# Substitutions in a minibinder against Pyrodictium fumarate hydratase

The target was fumarate hydratase from Pyrodictium sp.

Target sequence: MRVETPVDRLDLRAGDIVYLDNIVFTARDRTLRMILEQGAPLELRGLAMYHCGPLIVSVGGGWRVLSAGPTTSVRFARETVEVVCRYGVKLVVGKGGLAGWGERLAECGAAYLVFPGGAGSLAAEKIAGVVKVFWLDVLGPTEALWVFRVRDFGPLIVAVGTDGSCLRPSLC

Starting binder: ANIEDEMERKVIRVMERYKKALEKGDDGDDTDELLDEAEEVKEELERLLETSDDEEIQEMLETWVEFMEAMMDRLRRLRA

Predicted starting complex, target first:
Amino acid sequence: MRVETPVDRLDLRAGDIVYLDNIVFTARDRTLRMILEQGAPLELRGLAMYHCGPLIVSVGGGWRVLSAGPTTSVRFARETVEVVCRYGVKLVVGKGGLAGWGERLAECGAAYLVFPGGAGSLAAEKIAGVVKVFWLDVLGPTEALWVFRVRDFGPLIVAVGTDGSCLRPSLC
Amino acid sequence: ANIEDEMERKVIRVMERYKKALEKGDDGDDTDELLDEAEEVKEELERLLETSDDEEIQEMLETWVEFMEAMMDRLRRLRA
Repeated sequence: MRVETPVDRLDLRAGDIVYLDNIVFTARDRTLRMILEQGAPLELRGLAMYHCGPLIVSVGGGWRVLSAGPTTSVRFARETVEVVCRYGVKLVVGKGGLAGWGERLAECGAAYLVFPGGAGSLAAEKIAGVVKVFWLDVLGPTEALWVFRVRDFGPLIVAVGTDGSCLRPSLC
Repeated sequence: ANIEDEMERKVIRVMERYKKALEKGDDGDDTDELLDEAEEVKEELERLLETSDDEEIQEMLETWVEFMEAMMDRLRRLRA
């Protein structure tokens, strides 16, 4: 299944395979805390949250993404749910499980997807460019909110479907 | 390419074939072939787990084993 963000209605079931097009934004624990404390710096409704601290270098007047593998999602699963439900995020992409928080995501109409791209260079190949960055000077490059343009970003496997289905207990 | 990159590519290949299998439905011989490939990849991942002493790599390999098992379970249901 191909999903172009922002997406209005999303119907995914555990075990579905997804590729993302258009927009994803990055978030880790400090990113999520900043969103909860200061508000979202852009419209998040219908977007995909990518649990990622990318390695990015400044090149001339732009950015080059060297590495963009997922980070371990369980570390900030609760904050993720709060942002998703408050701001209407539709997809969360990460690594590992959510310590049981996945059901709450599904209740807000979102899905949790796992990206097997542990070597960050393969994920970076699916990033066509950087659209924008927020909080770079405050949070630093690993924790800043990066907005990526993506094409064929995946494969992603649905661990928690929008229907509340669970692929395996360890991932939910 | 290091061994982690090579294994990642094999995992992704199985995932892409699995996606096609779900879209087509049960196609007997193709599904059996994919189950065999998934099992081979799973066994290779399990061998790497036995020799890895890096926690982050171990977590990654364990996750990939879980992917293989989940996809194999679903493919077996298609065959039933």

Nothing here was measured, and every structure and outcome is a computer prediction.

## Glu16 to Pro and Glu69 to Gln

Modeling suggested that, with Glu16 changed to Pro and Glu69 to Gln, the binder lost affinity. Glu16, in its first helix, had hydrogen-bonded to the target's Tyr19, and Glu69, in its third, had formed a salt bridge with the target's Arg168. The variant had no reliable pose, so the cause was unclear, though proline often disrupts helices.

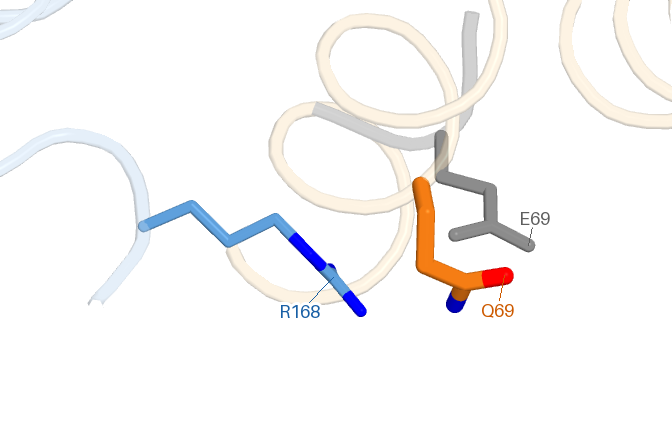
Glu69 to Gln beside Arg168, with the old side chain gray, the new one orange and target residues blue. Here and below, any dashes link polar atoms that lie close in one sampled model; the text goes by what most predictions agree on, which may be fewer bonds.

## Glu59 to Asn and Glu66 to Asn

For Glu59 to Asn with Glu66 to Asn, the predicted call was weaker binding. Both sat in the binder's third helix, where Glu59 had grazed the target's Thr72 and Glu66 had hydrogen-bonded to its Ser170. No dependable placement emerged. Asparagine's poor fit in helices may have contributed.

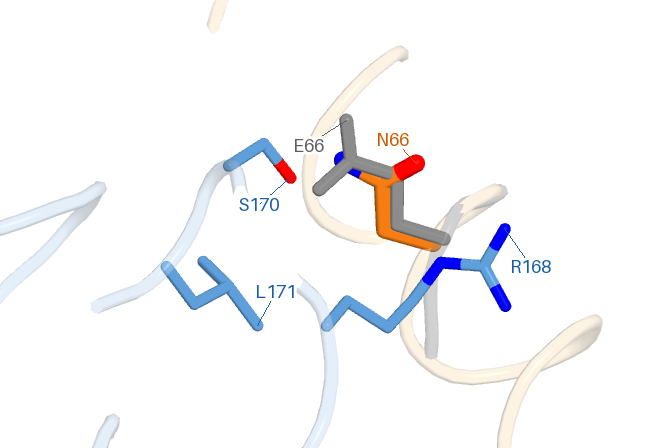
Glu66 to Asn, overlaid on the earlier pose, with target Arg168, Ser170 and Leu171.

## Met15 to Ile and Lys19 to Tyr

The variant combining Met15 to Ile and Lys19 to Tyr had a lower estimated affinity than the working design, still the starting sequence. From the first helix, Met15 had nestled against the target's Pro116, Pro155 and Ile157, while Lys19 lay along its Ile17 and Tyr19. The new pose was uncertain, but bulkier, stiffer shapes may have suited these surfaces less than flexible chains.

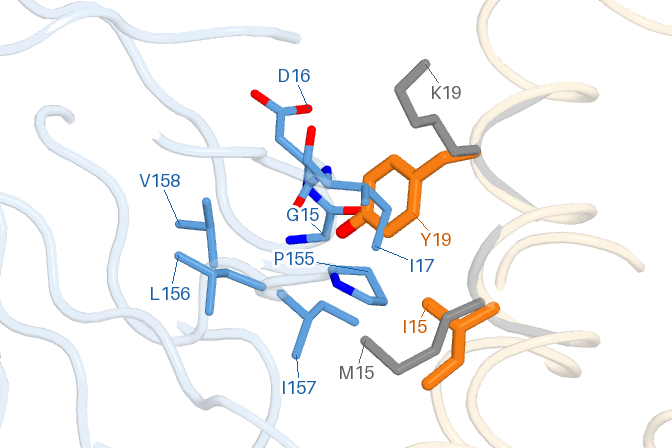
Met15 to Ile and Lys19 to Tyr, overlaid on the earlier pose, near target Ile17, Pro155 and Ile157.

## Arg9 to Phe and Val11 to Met

Changing Arg9 to Phe and Val11 to Met cost the binder affinity in the model. These first-helix residues had only brushed the target, at Leu122 and Pro116 respectively. Such light contacts did not explain why the variant could not be placed with confidence.

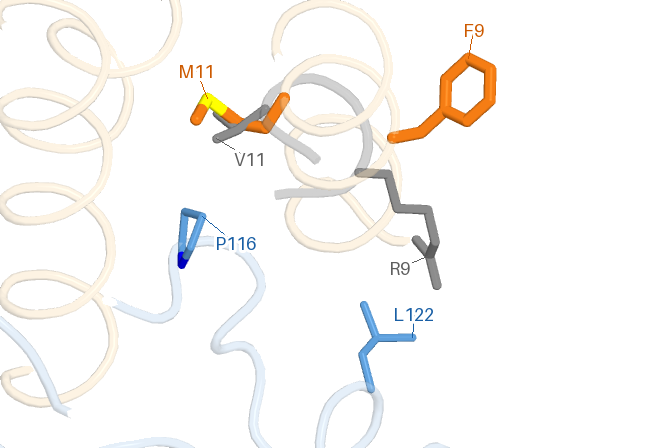
Arg9 to Phe and Val11 to Met with target Pro116 and Leu122.

## Glu16 to Arg and Glu23 to Arg

With Glu16 to Arg and Glu23 to Arg, predicted binding was down. Glu16 had supplied the hydrogen bond to the target's Tyr19, while Glu23, farther along the helix, had no lasting contact. No credible pose appeared. Reversing both charges may have been unfavorable near the target's Lys126.

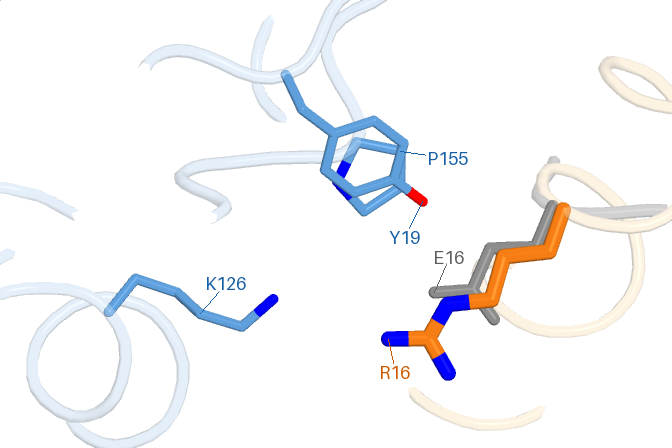
Glu16 to Arg, overlaid on the earlier pose, with target Tyr19, Lys126 and Pro155.

## Glu8 to Thr and Arg74 to Val

Affinity after Glu8 to Thr and Arg74 to Val was estimated to be close to that of the working design, which was kept. Thr8 still touched the target's Gly117 and Leu122 but lacked the glutamate's hydrogen bonds to the backbone of Gly118 and Ala119. Val74 gave up a marginal contact, and the binder's Glu4 settled against Ala119, perhaps compensating.

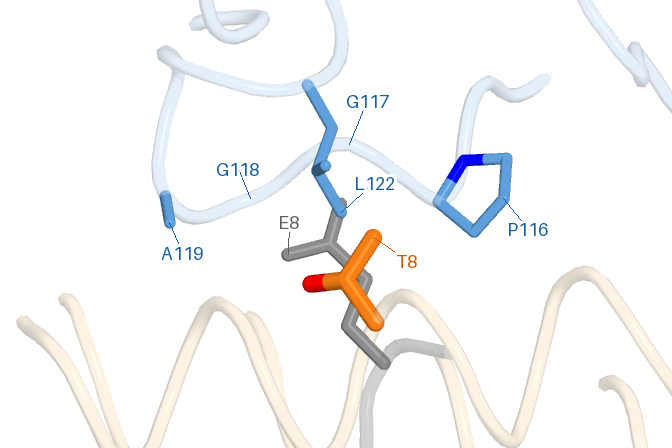
Glu8 to Thr beside target Pro116 through Ala119 and Leu122.

## Glu16 to Ile and Lys19 to Val

Modeling indicated that Glu16 to Ile with Lys19 to Val reduced affinity, and it found no convincing pose. Both original residues had met the target's Tyr19. Isoleucine could not reproduce the hydrogen bond, and valine may have been too short to cover the strand surface as lysine had.

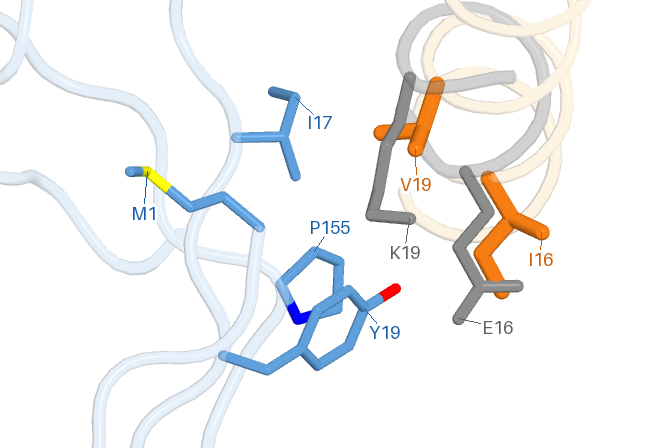
Glu16 to Ile and Lys19 to Val with target Met1, Ile17, Tyr19 and Pro155.

## Ile12 to Tyr and Arg74 to Glu

The computed call for Ile12 to Tyr with Arg74 to Glu was weaker binding. Ile12 had rested on the target's Pro155, and Arg74 had skimmed its residues 14 to 16. The pose was unresolved, leaving possible explanations in an oversized ring at position 12 or a new negative charge near the target's Asp16.

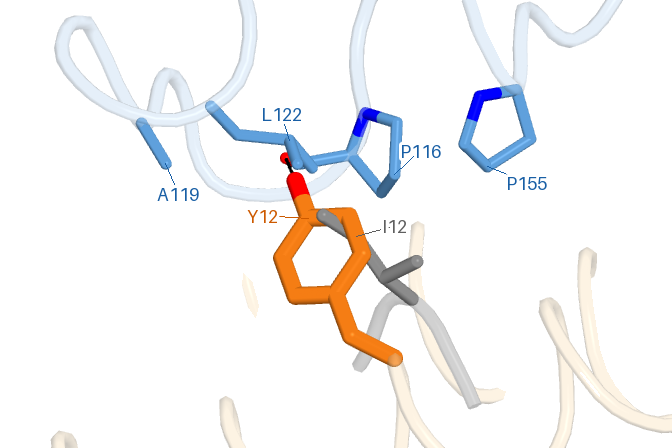
Ile12 to Tyr with target Pro116, Ala119, Leu122 and Pro155.

## Val14 to Ile and Trp64 to Leu

The variant with Val14 to Ile and Trp64 to Leu roughly matched the working design in estimated affinity and was set aside. Position 14 had no steady contact either way. In the third helix, Leu64 still leaned on the target's Pro116 but lost tryptophan's hydrogen bond to its backbone, suggesting that nonpolar contact sufficed here.

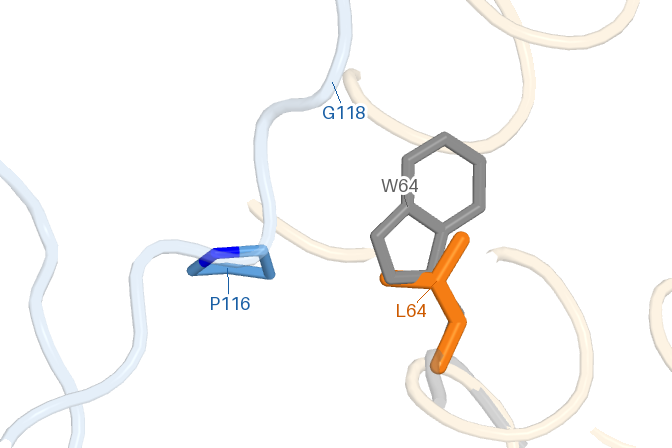
Trp64 to Leu with target Pro116 and Gly118.

## Glu66 to Ala and Glu69 to Asp

In the model, the binder retained its affinity upon Glu66 to Ala and Glu69 to Asp, and the working design stayed. Asp69 preserved the salt bridge to the target's Arg168, while Ala66 traded the Ser170 hydrogen bond for contact with Leu167. The binder shifted, pulling its Glu8 off the target's Gly117 and Leu122 and its Ile12 off Pro155.

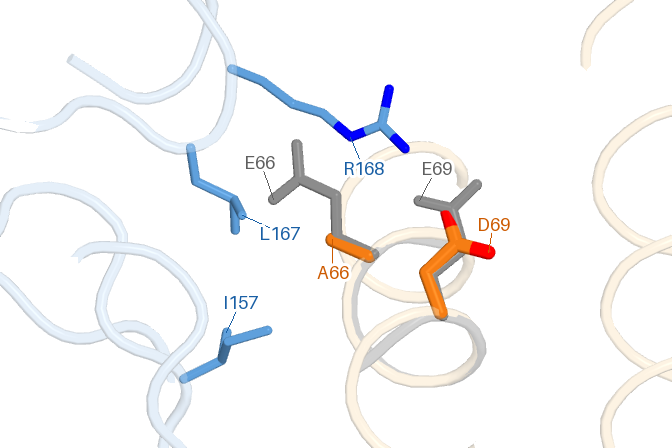
Glu66 to Ala and Glu69 to Asp, with the old binder overlaid on the new pose, near target Ile157, Leu167 and Arg168.

## Glu59 to Gln and Glu66 to Met

For Glu59 to Gln with Glu66 to Met, predicted binding was flat, and neither was kept. Gln59 made no regular contact, but Met66 exchanged the Ser170 hydrogen bond for packing against the target's Leu167, Arg168 and Leu171. As the pose moved, the binder's Phe67 reached Pro155 and Leu156 while its Glu8 lost contacts, so gains and losses may have canceled.

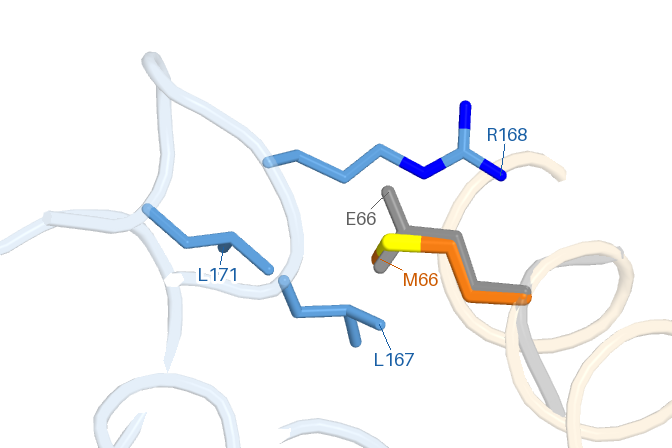
Glu66 to Met, with the old binder overlaid on the new pose, near target Leu167, Arg168 and Leu171.

## Glu66 to Lys and Glu69 to Val

Estimated affinity for Glu66 to Lys with Glu69 to Val fell below that of the working design, with no trustworthy pose. The glutamates had engaged the target's Ser170 and Arg168. Removing both acids and placing a positive charge near that arginine plausibly caused repulsion.

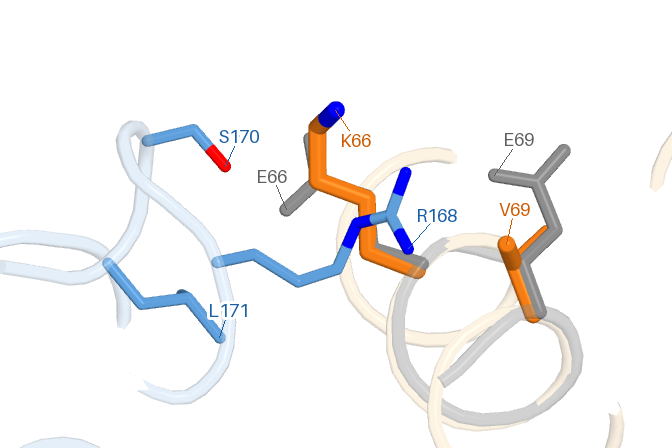
Glu66 to Lys and Glu69 to Val, overlaid on the earlier pose, with target Arg168, Ser170 and Leu171.

## Ser52 to Ala and Glu69 to Leu

Modeling suggested that, with Ser52 changed to Ala and Glu69 to Leu, the binder gained affinity. Position 52, in a loop, made no steady contact before or after. Leu69 replaced the salt bridge with packing against the target's Arg168, whose long hydrocarbon stem can suit a nonpolar neighbor. Although neither substitution was tested alone, the pair became the working design.

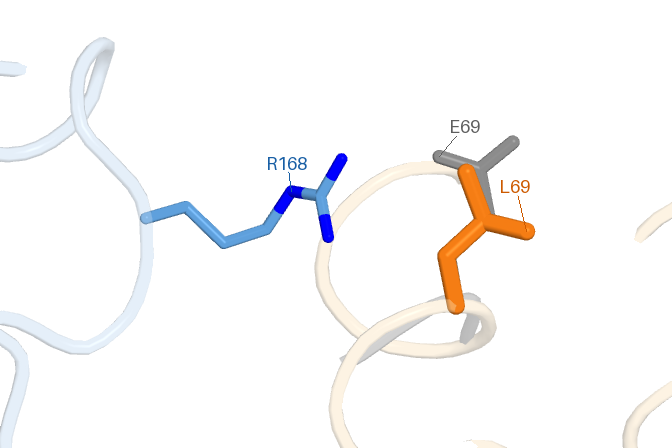
Glu69 to Leu with target Arg168.

## Glu4 to Met and Met60 to Asp

With Glu4 to Met and Met60 to Asp, predicted binding was up. Position 4 had no stable contact in either form. In the third helix, Met60 had rested on the target's Gly118, whereas Asp60 formed a salt bridge with its Lys95. That charge pairing was a plausible but unisolated cause, and both substitutions were carried forward.

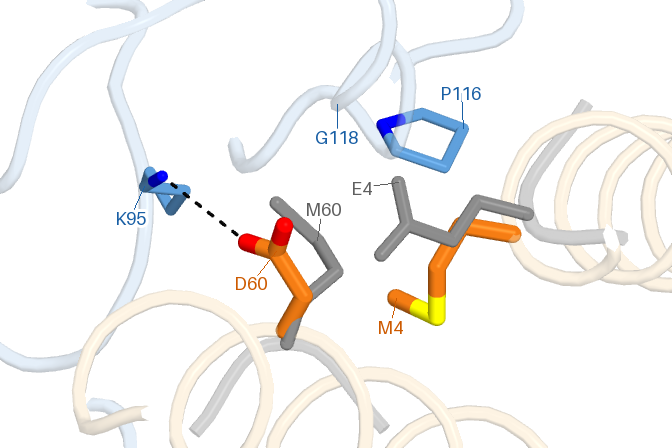
Glu4 to Met and Met60 to Asp with target Lys95, Pro116 and Gly118.

## Glu8 to Asp and Ile12 to Phe

The variant with Glu8 to Asp and Ile12 to Phe had a far lower estimated affinity than the working design. The shorter Asp8 only grazed the target's Gly118 and Ala119, losing the backbone hydrogen bonds. Phe12 kept Pro155 and added Phe115, Ala119 and Leu122, but left Pro116.

The binder's Met15 also lost Pro116, Trp64 lost its hydrogen bond there, and Lys19 left the target's Ile17. Since Thr8 had been tolerated without those backbone bonds, the ring may have been prying the interface apart.

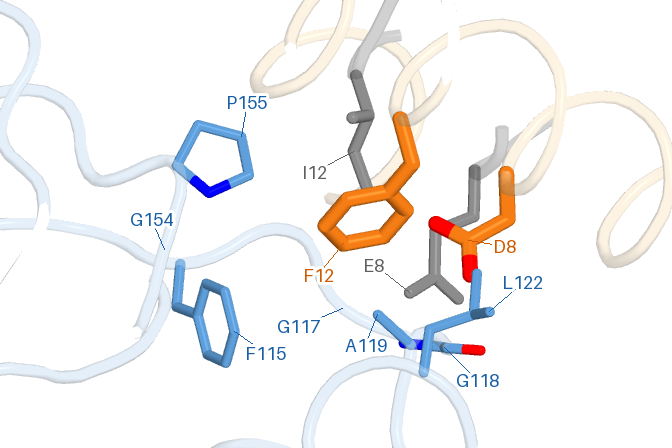
Glu8 to Asp and Ile12 to Phe near target Phe115, Gly118, Ala119, Leu122 and Pro155.

## Glu16 to Asp and Trp64 to Leu

Upon Glu16 to Asp and Trp64 to Leu, the binder lost affinity in the model. Asp16 brushed the target's Tyr19 without hydrogen-bonding, and Leu64 again kept only the Pro116 packing. The binder's Lys19 approached the like-charged target Arg2, while its Phe67 and Leu69 lost Leu171 and Arg168, respectively. Leu64 had been tolerated in an earlier background, which pointed tentatively to the shortened acid.

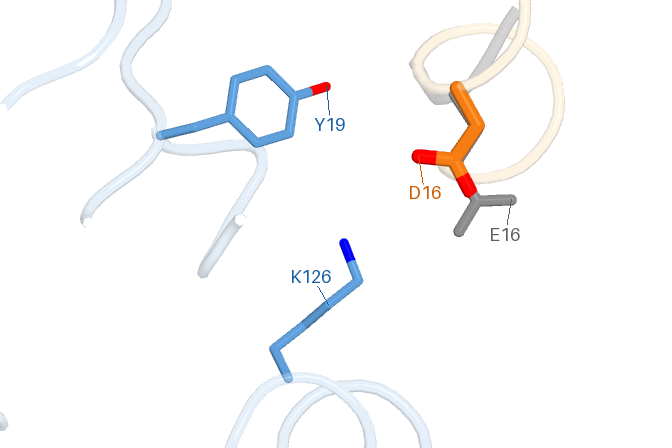
Glu16 to Asp, with the old binder overlaid on the new pose, near target Tyr19 and Lys126.

## Glu16 to Val and Lys19 to Leu

For Glu16 to Val with Lys19 to Leu, predicted binding was sharply down, and no pose was reliable. The original pair had provided a hydrogen bond to the target's Tyr19 and packing across it and Ile17. As with Ile16 and Val19, purely nonpolar replacements seemed a poor match.

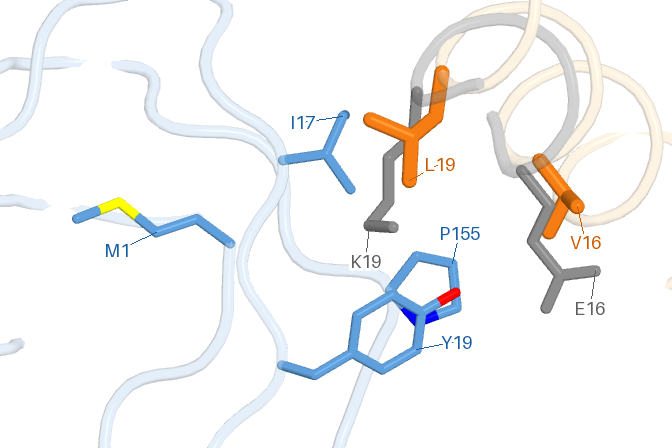
Glu16 to Val and Lys19 to Leu with target Met1, Ile17, Tyr19 and Pro155.

## Glu59 to Ser and Phe67 to Ile

Affinity after Glu59 to Ser and Phe67 to Ile was estimated to be far higher than that of the working design, and both were kept. Ser59 retained the hydrogen bond that Glu59 had by then made to the target's Thr72, and also packed against Thr72 and Lys95. Ile67 held on to the target's Val114 and Ile157 but released Pro116 and Leu171.

The smaller side chains may have let the third helix seat more closely. The binder's Glu56 gained a hydrogen bond to Thr72 and a salt bridge to Arg75, and its Val11 gained packing on Pro116. Meanwhile, Glu8 and Tyr18 lost hydrogen bonds to the backbone of the target's Gly118 and Gly15, respectively.

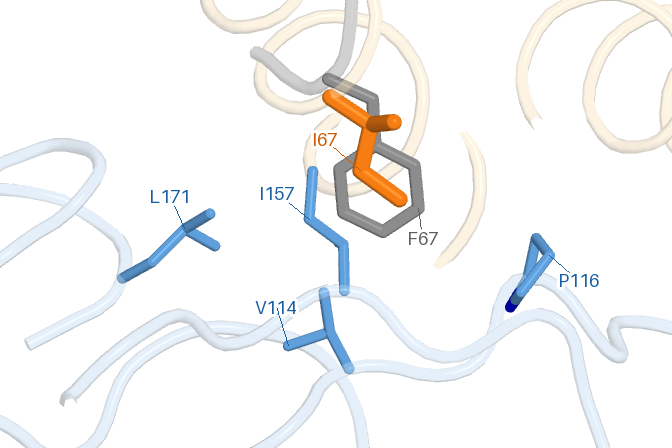
Phe67 to Ile with target Val114, Pro116, Ile157 and Leu171.

## The resulting design

This last variant was the best overall, with a confidently modeled interface and far stronger predicted binding than the start. It carried Glu4 to Met, Ser52 to Ala, Glu59 to Ser, Met60 to Asp, Phe67 to Ile and Glu69 to Leu.

Final binder: ANIMDEMERKVIRVMERYKKALEKGDDGDDTDELLDEAEEVKEELERLLETADDEEIQSDLETWVEIMLAMMDRLRRLRA

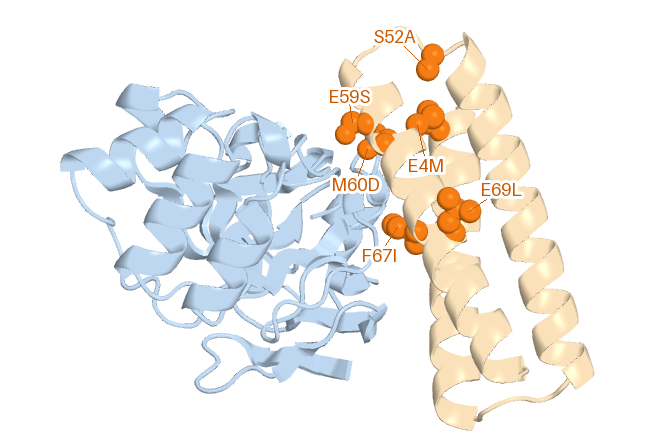
The final complex, with the target pale blue, the binder pale orange and the changed side chains as orange spheres.

## What this target wants

The predictions favored nonpolar coverage of the target's Val114, Pro116, Pro155 and Ile157, supplied by the binder's Val11, Ile12, Met15, Trp64 and Ile67. Beside that patch, they favored acids at binder positions 56 and 60 facing the target's Lys95, with Glu56 also reaching Arg75, and a small polar residue at 59 against Thr72. The target's Arg168 accepted either an acid or leucine at position 69, and position 66 tolerated Glu, Ala or Met.

On the first helix, the predictions favored keeping Lys19 along the target's Ile17 and Tyr19, and Glu8 or Thr8 against the loop around its Gly117. Every variant replacing the binder's Glu16 fared worse, although its hydrogen bond was not among the final contacts.

Substitutions always came in pairs, so individual blame remained an inference. With that caveat, the predictions favored avoiding aromatic rings at position 12, nonpolar replacements at 16 and 19, and a positive charge next to the target's Arg168.